Side chains at the interface of a minibinder and an SRPBCC domain

A phenylalanine on a loop near the end of the target chain lies against two helices of a 64-residue minibinder. The target is an SRPBCC domain-containing protein from Sphingobacteriaceae, possibly just one domain of it. All structures here are computed, as is every judgment that binding rises, falls or holds steady; nothing is measured.

Target sequence: MNRKKENFKTTLTLQAEEKKVYDGLTKSISEWWSEMFEGTAEQPGQTFTIRFGSQVFKTMLVEELLSGKKVVWRVIDALIDLPDLANKTEWINTHMIWDISGTANSTVLQLTHVGLNLDMECYHVCVAGWQSFLYSFEKFVTTGLGTPFRLSDTS

Starting binder sequence: SREELIERLEKLFKEEGVSEGQYLYPIEQVRENGDTEPLAGMAVMFSEFLSDEIKAVIEEIINN

Computed backbone of the complex, before any changes:
Amino acid sequence: MNRKKENFKTTLTLQAEEKKVYDGLTKSISEWWSEMFEGTAEQPGQTFTIRFGSQVFKTMLVEELLSGKKVVWRVIDALIDLPDLANKTEWINTHMIWDISGTANSTVLQLTHVGLNLDMECYHVCVAGWQSFLYSFEKFVTTGLGTPFRLSDTS
Amino acid sequence: SREELIERLEKLFKEEGVSEGQYLYPIEQVRENGDTEPLAGMAVMFSEFLSDEIKAVIEEIINN
């Protein structure tokens, strides 16, 4: 029963500096999540939008930044217009908490997506999405080259 | 032959211009762990960008 209420949470151990990880969440979002990026995410009160074509977008408000340690985004607008979803706006008013800490050999990054739980119709597809783009994030911070969403692959 | 289906799927992704980053993790999870959930989620989330042939091969992998 309590599992249905548990927020999605995942932890990455990254062979990268804390600054690179923090910059990935503030300066370089388009390098790992989606190249369809607009806005800014470098100061509290700023907003940014990521898109996956014309039918999926998410707009985040930057609620909190502690340099090198914490990033908090609140979803203020969203559309996940998939044919199998009756509710296409479930991300609205959820928020993501990114906690960054260092160890002797690596940076630990924890994502908690508050409001993304098993009661949400989109849970499984969104968790799969997080898994894929956090893999992209790891590639970006460790190698300099992520695998964000692109409308076309020109490589 | 799940591996034959995966190889066909990779060829289709490349021919249709789907970036390696969108399918690399999902395919790795099927090969390494037998876990088809990332591939299924990718297919649903990006359905409008995937051809019917790609979707059919993904469905075959998921059901086998």

That phenylalanine is the target's Phe149, touched by the binder's Gln22 in helix 2 and by Phe46 and Phe49 in helix 3. Nearby, the binder's Tyr25 and Glu28 meet a target helix bearing Tyr135. Every binder residue discussed is numbered below 50, and every target residue above 50. Each variant is built on, and compared with, the best design so far, called the baseline.

Does leucine in place of Glu48 weaken the interaction with the target? Yes, the predicted interaction is weaker. Glutamate, in helix 3, rests against the target's Gln55, whereas leucine only grazes Gln55, Asp81 and Pro83. The binder's Met45 also loses Ile80. This largely polar patch probably offers little to a hydrocarbon side chain.

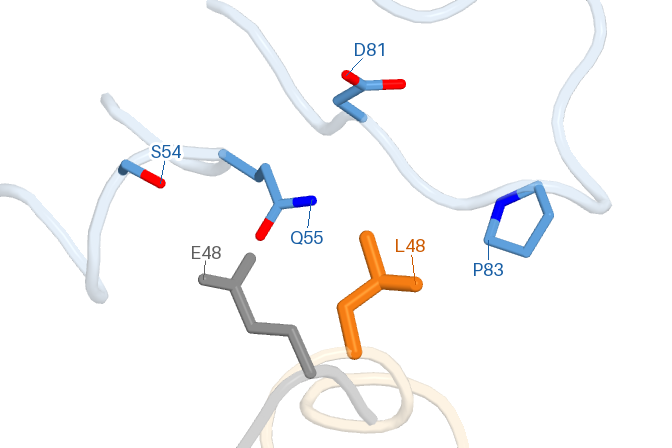
Leucine in place of Glu48 near the target's Gln55, Asp81 and Pro83, with the old side chain gray, the new one orange and target residues blue. Throughout, dashed lines are the polar contacts of just the one model drawn; only those that persist from model to model count as bonds in the text.

Should the variant with leucine in place of Met45 bind worse than the baseline? No, it is predicted to bind better. Methionine reaches from helix 3 to the target's Val56, Ile80 and Val125, while leucine keeps only Val125. The contacts do not explain the gain, though leucine has less flexibility to give up on binding. Leu45 joins the baseline.

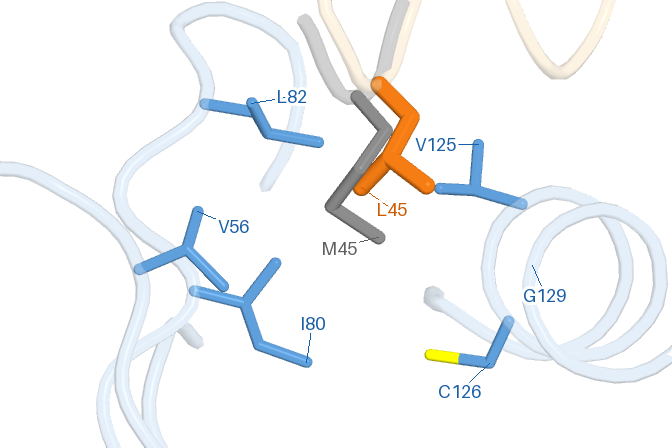
Leucine in place of Met45, with the target's Val56, Ile80 and Val125.

Does valine in place of Tyr25 favour binding or disfavour it? The prediction disfavours it. The tyrosine ring spans the target's Gln131, Ser132 and Tyr135, and valine reaches only Tyr135. In the preceding binder loop, Ser19 loses a hydrogen bond to the backbone of Pro148, and Glu20 leaves Thr147. Valine seems too small to cover this helical surface.

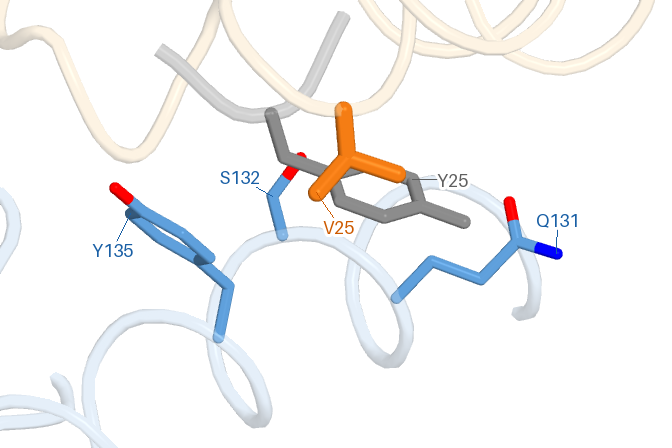
Valine in place of Tyr25, with the target's Gln131, Ser132 and Tyr135.

What is the likely effect of valine in place of Leu45? A large loss in predicted binding. Leucine sits against the target's Val125, but with valine the binder cannot be placed reliably. Valine is shorter than both leucine and methionine and branches next to the backbone, so it may lack reach and suit the helix poorly.

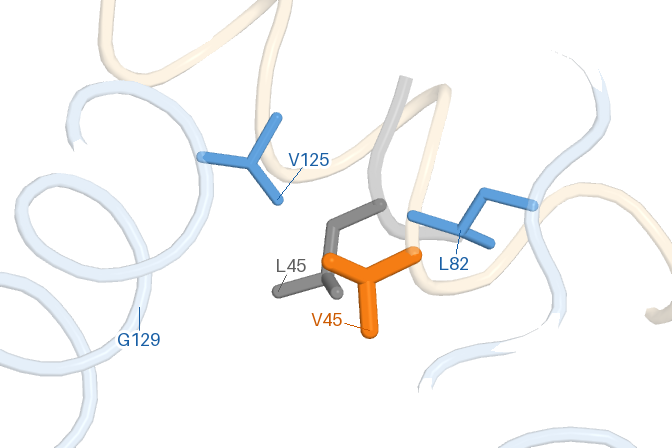
Valine in place of Leu45, with the target's Leu82, Val125 and Gly129.

What does leucine in place of Glu48 do to affinity now that the baseline carries Leu45? It reduces the predicted affinity here too. This time leucine keeps the contact with the target's Gln55, so touching that residue is not enough. Glutamate's polarity or charge may matter in both backgrounds.

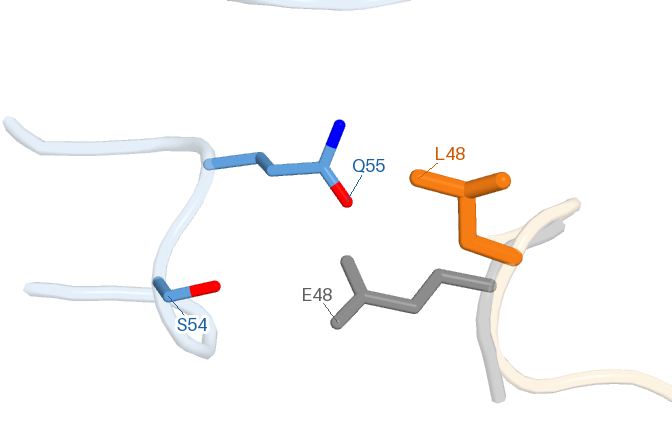
Leucine in place of Glu48, with the target's Ser54 and Gln55.

Is isoleucine in place of Phe46 a favourable change? No, it is computed to be unfavourable. From helix 3, phenylalanine meets an aromatic cluster formed by the target's Phe52, Phe133 and Phe149. Isoleucine retains only Phe149, and a new contact between the binder's Leu45 and Val56 does not compensate. The cluster appears to need a broad ring to fill it.

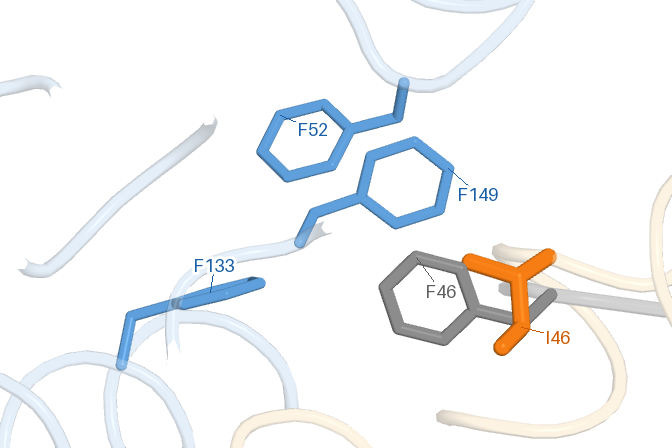
Isoleucine in place of Phe46, with the target's Phe52, Phe133 and Phe149.

Do glutamate in place of Gly41 and leucine in place of Phe49 together weaken the interaction? No, the modelled interaction tightens. Both lie in helix 3. Glycine hardly reaches the target's Ala128, while glutamate lies along His124, Val125 and Ala128. Leu49 keeps Phe149 but gives up the ring's contacts with Phe52, Gly53 and Leu151, and Leu45 loses Val125. This variant alone cannot apportion the credit, and both mutations enter the baseline.

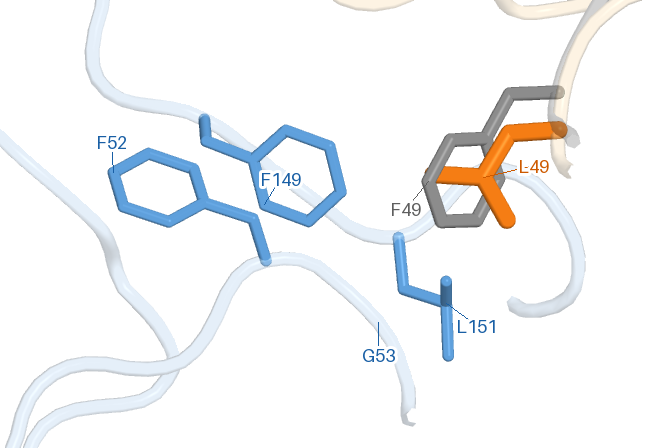
Leucine in place of Phe49, with the target's Phe52, Gly53, Phe149 and Leu151.

Should the variant with glycine back in place of Glu41 bind worse than the baseline? Yes, far worse by prediction. Glycine loses the target's His124 and merely brushes Val125 and Ala128. Leu45 regains Val125, but the binder's Ser19 loses Phe149 and Arg150. With Leu49 still present, this points to Glu41 as the source of the earlier gain, perhaps by covering target surface and steadying the helix.

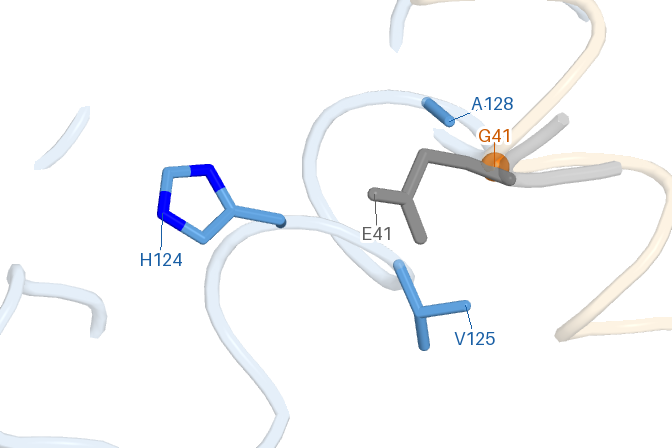
Glycine in place of Glu41, with the target's His124, Val125 and Ala128.

Does lysine in place of Asn33 favour binding or disfavour it? Neither, the computation suggests. Neither side chain makes lasting contact with the target from this position in helix 2, which probably explains why the added charge matters little. The baseline keeps Asn33.

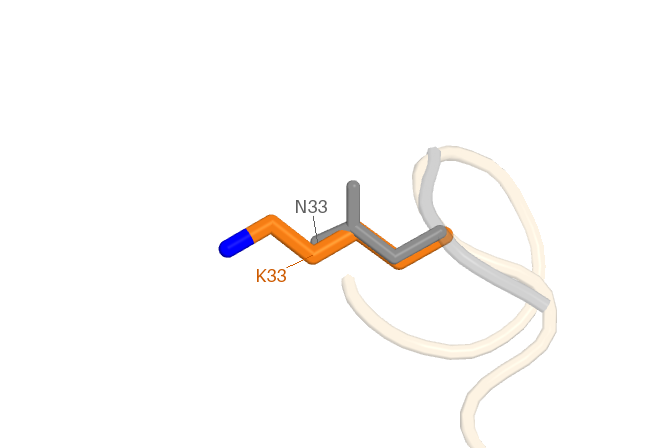
Lysine in place of Asn33, with no target residue near enough to draw.

What is the likely effect of isoleucine in place of Leu24 together with arginine in place of Tyr25? A large predicted loss in binding. In the baseline, these helix 2 residues cover the target's Thr147, Gln131, Ser132 and Tyr135; the variant yields no trustworthy arrangement of the complex. Losing the ring is a plausible cause, given the result with valine, but the mutations are not separated.

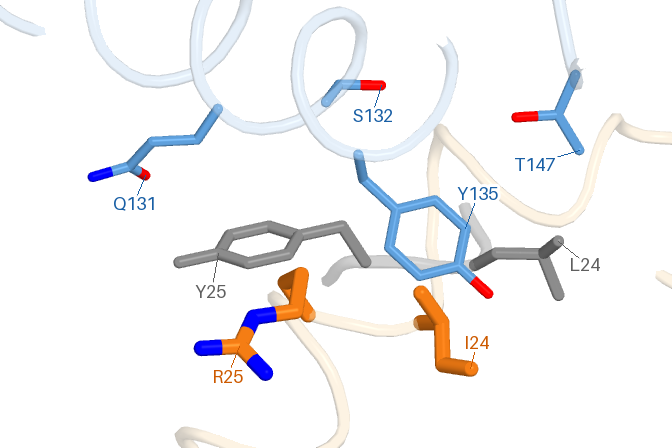
Isoleucine in place of Leu24 and arginine in place of Tyr25, with the target's Gln131, Ser132, Tyr135 and Thr147.

What does proline in place of Glu20 do to affinity? It raises the predicted affinity greatly. Glutamate touches the target's Thr147 from the loop before helix 2, while proline has no steady partner. Elsewhere, the binder's Gln22 gains a hydrogen bond from its backbone to Ser132 and a contact with Phe133, and Met42 gains Ala128. Ser19 loses Phe149 and its hydrogen bond to the Arg150 backbone, and Val44 leaves Val125. Proline restricts the backbone and may thereby seat the neighbouring helix better. Pro20 joins the baseline.

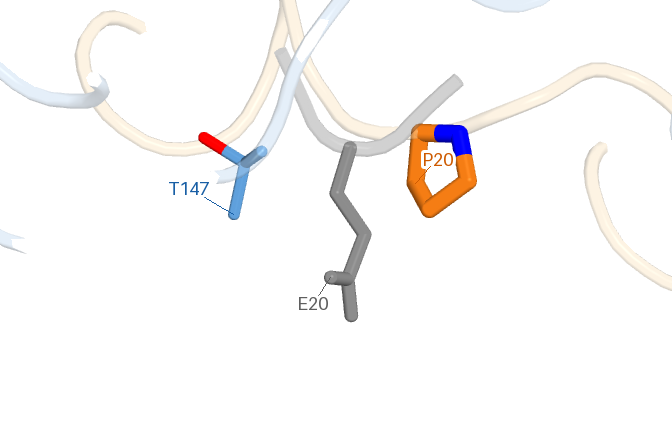
Proline in place of Glu20, with the target's Thr147.

Is leucine in place of Gln22 a favourable change? No, the prediction is unfavourable. Leucine keeps the target's Phe149 but loses Phe133 and the hydrogen bond to Ser132. Since that bond uses the binder's backbone, its loss suggests a shift in seating. Consistent with this, Met42 leaves Ala128 and Gly129, and Phe46 leaves Phe149. Ser19 gains contacts along Pro148, Phe149 and Arg150, which do not make up the difference.

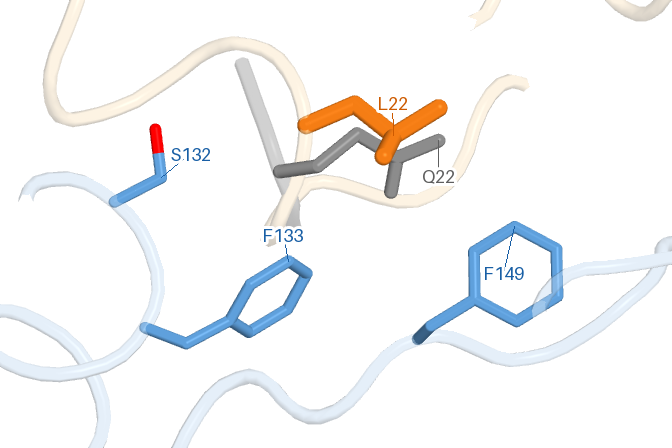
Leucine in place of Gln22, with the target's Ser132, Phe133 and Phe149.

Does arginine in place of Glu41 weaken the interaction? No, the predicted interaction is essentially unaffected. Arginine covers the same His124, Val125 and Ala128 on the target despite its opposite charge, so the body of the side chain seems to matter more than its tip. The baseline keeps Glu41.

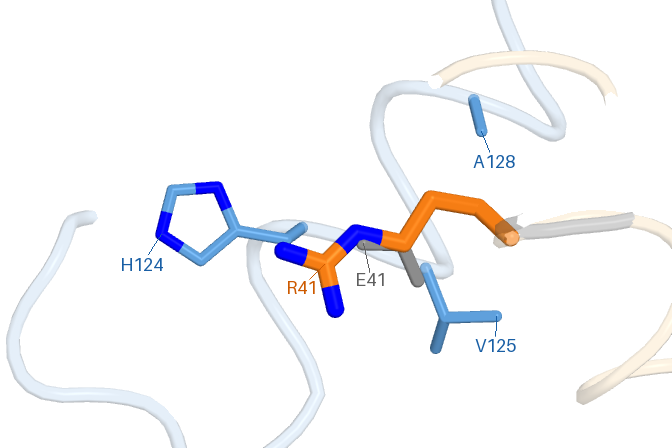
Arginine in place of Glu41, with the target's His124, Val125 and Ala128.

Should the variant with arginine in place of Glu28 and lysine in place of Glu41 bind worse than the baseline? Yes, it is expected to bind worse. Lys41 preserves glutamate's contacts. Arg28 still touches the target's Tyr135 but lacks the hydrogen bond that Glu28 makes to it. The binder's Gln22 also loses Phe149, while Met42 gains Ser132. Position 41 tolerates a positive charge, so position 28 is the likelier cause, though it is not isolated here.

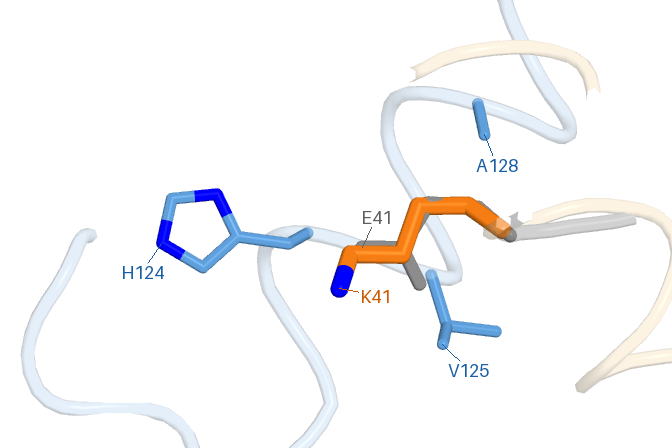
Lysine in place of Glu41, with the target's His124, Val125 and Ala128.

Does alanine in place of Leu24 favour binding or disfavour it? It disfavours predicted binding. Leucine reaches the target's Thr147, whereas alanine touches Tyr135 instead, and the binder's Met42 gains Ser132. A methyl group is probably too short to bridge from helix 2 to that target loop.

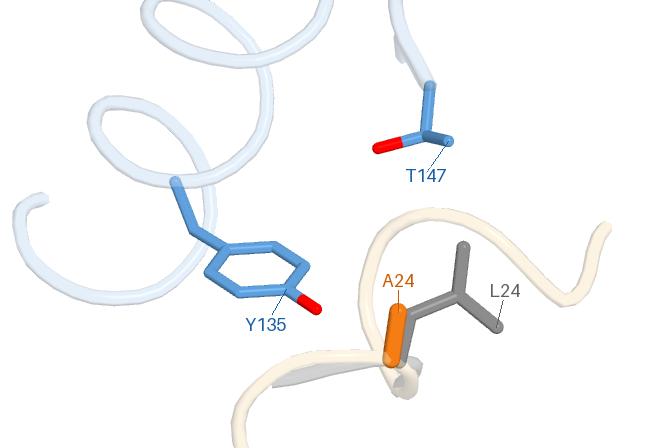
Alanine in place of Leu24, with the target's Tyr135 and Thr147.

What is the likely effect of tyrosine in place of Glu41? Likely no real change in computed binding. Tyrosine also lies on the target's His124, Val125 and Ala128. Acidic, basic and aromatic residues all serve here while glycine does not, suggesting that the patch mainly needs covering. Glu41 stays.

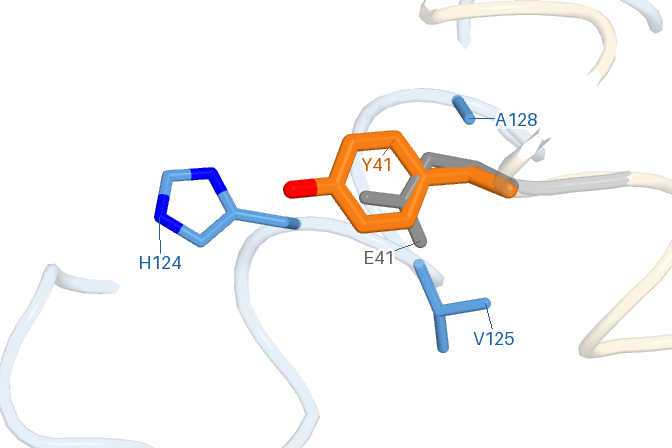
Tyrosine in place of Glu41, with the target's His124, Val125 and Ala128.

What do arginine in place of Glu41 and glycine in place of Met42 do to affinity? They sharply reduce the predicted affinity. Arg41 keeps its contacts and is neutral alone, which implicates Gly42. Methionine lies over the target's Ala128 and Gly129, small residues that leave room for a long side chain. Glycine leaves that space empty and may loosen helix 3. Gln22 also loses Ser132 and Phe133, while Ser19 again gains contacts from Pro148 to Arg150.

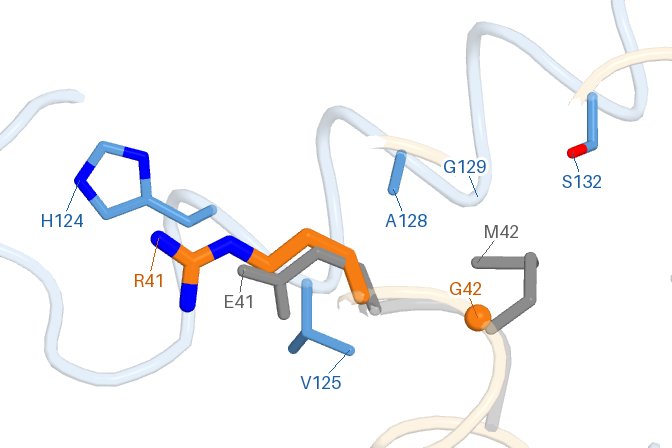
Arginine in place of Glu41 and glycine in place of Met42, with the target's His124, Val125, Ala128, Gly129 and Ser132.

Is methionine in place of Leu24, combined with arginine in place of Tyr25, a favourable change? No, it is predicted to be strongly unfavourable. Methionine preserves the contact with the target's Thr147, but arginine keeps only Tyr135, losing Gln131 and Ser132. A flexible, charged chain seems a poor substitute for the flat ring, although Arg25 is never tested alone.

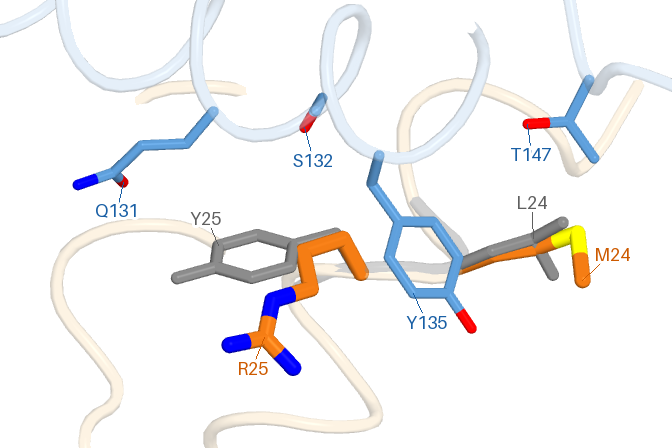
Methionine in place of Leu24 and arginine in place of Tyr25, with the target's Gln131, Ser132, Tyr135 and Thr147.

Does asparagine in place of Glu28 weaken the interaction? Yes, the modelled interaction is far weaker. Glutamate both rests on the target's Tyr135 and hydrogen bonds to it, while the shorter, uncharged asparagine holds no steady contact. The binder's Pro20 gains Thr147, but Gln22 loses Ser132 and Phe133, and Met42 loses Ala128. Together with the arginine variant, this suggests a need for a hydrogen bond acceptor with enough reach.

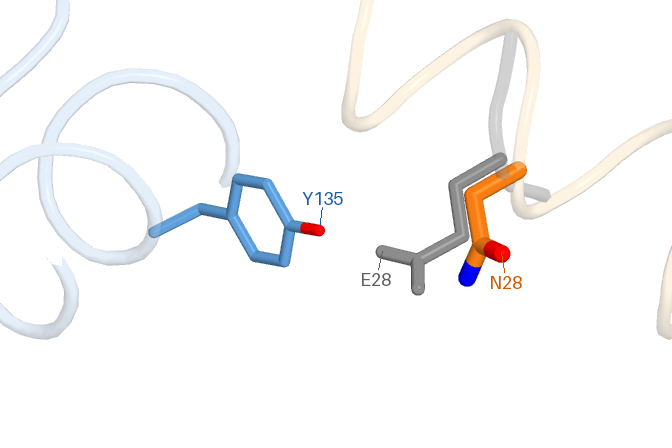
Asparagine in place of Glu28, with the target's Tyr135.

The best design overall carries Pro20, Glu41, Leu45 and Leu49. It is predicted to bind far better than the starting design, and its interface is modelled with confidence.

Final binder sequence: SREELIERLEKLFKEEGVSPGQYLYPIEQVRENGDTEPLAEMAVLFSELLSDEIKAVIEEIINN

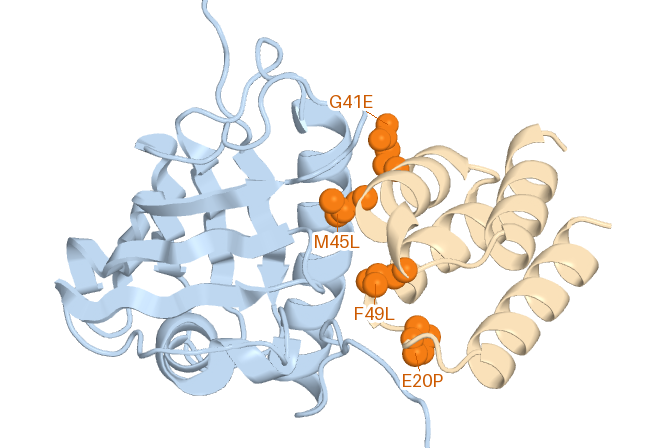
The whole final complex, with the target pale blue, the binder pale orange and the side chains that differ from the start as orange spheres.

On binder helix 2, the predictions favor glutamine at 22 against the target's Ser132, Phe133 and Phe149, and leucine at 24 reaching Thr147. They favor a tyrosine ring at 25 across Gln131, Ser132 and Tyr135, and glutamate at 28 to hydrogen bond with Tyr135. Proline at 20, in the preceding loop, appears to help position this helix.

On helix 3, they favor a substantial side chain at 41, charged or aromatic, over the target's His124, Val125 and Ala128. They also favor methionine at 42 over Ala128 and Gly129, leucine at 45 against Val125, phenylalanine at 46 in the aromatic cluster, and glutamate at 48 beside Gln55. Leucine at 49 is retained without evidence that it helps by itself.

The predictions argue against glycine at 41 or 42, shorter side chains at 24 or 28, valine at 45, leucine at 22 or 48, and giving up the ring at 25 or 46.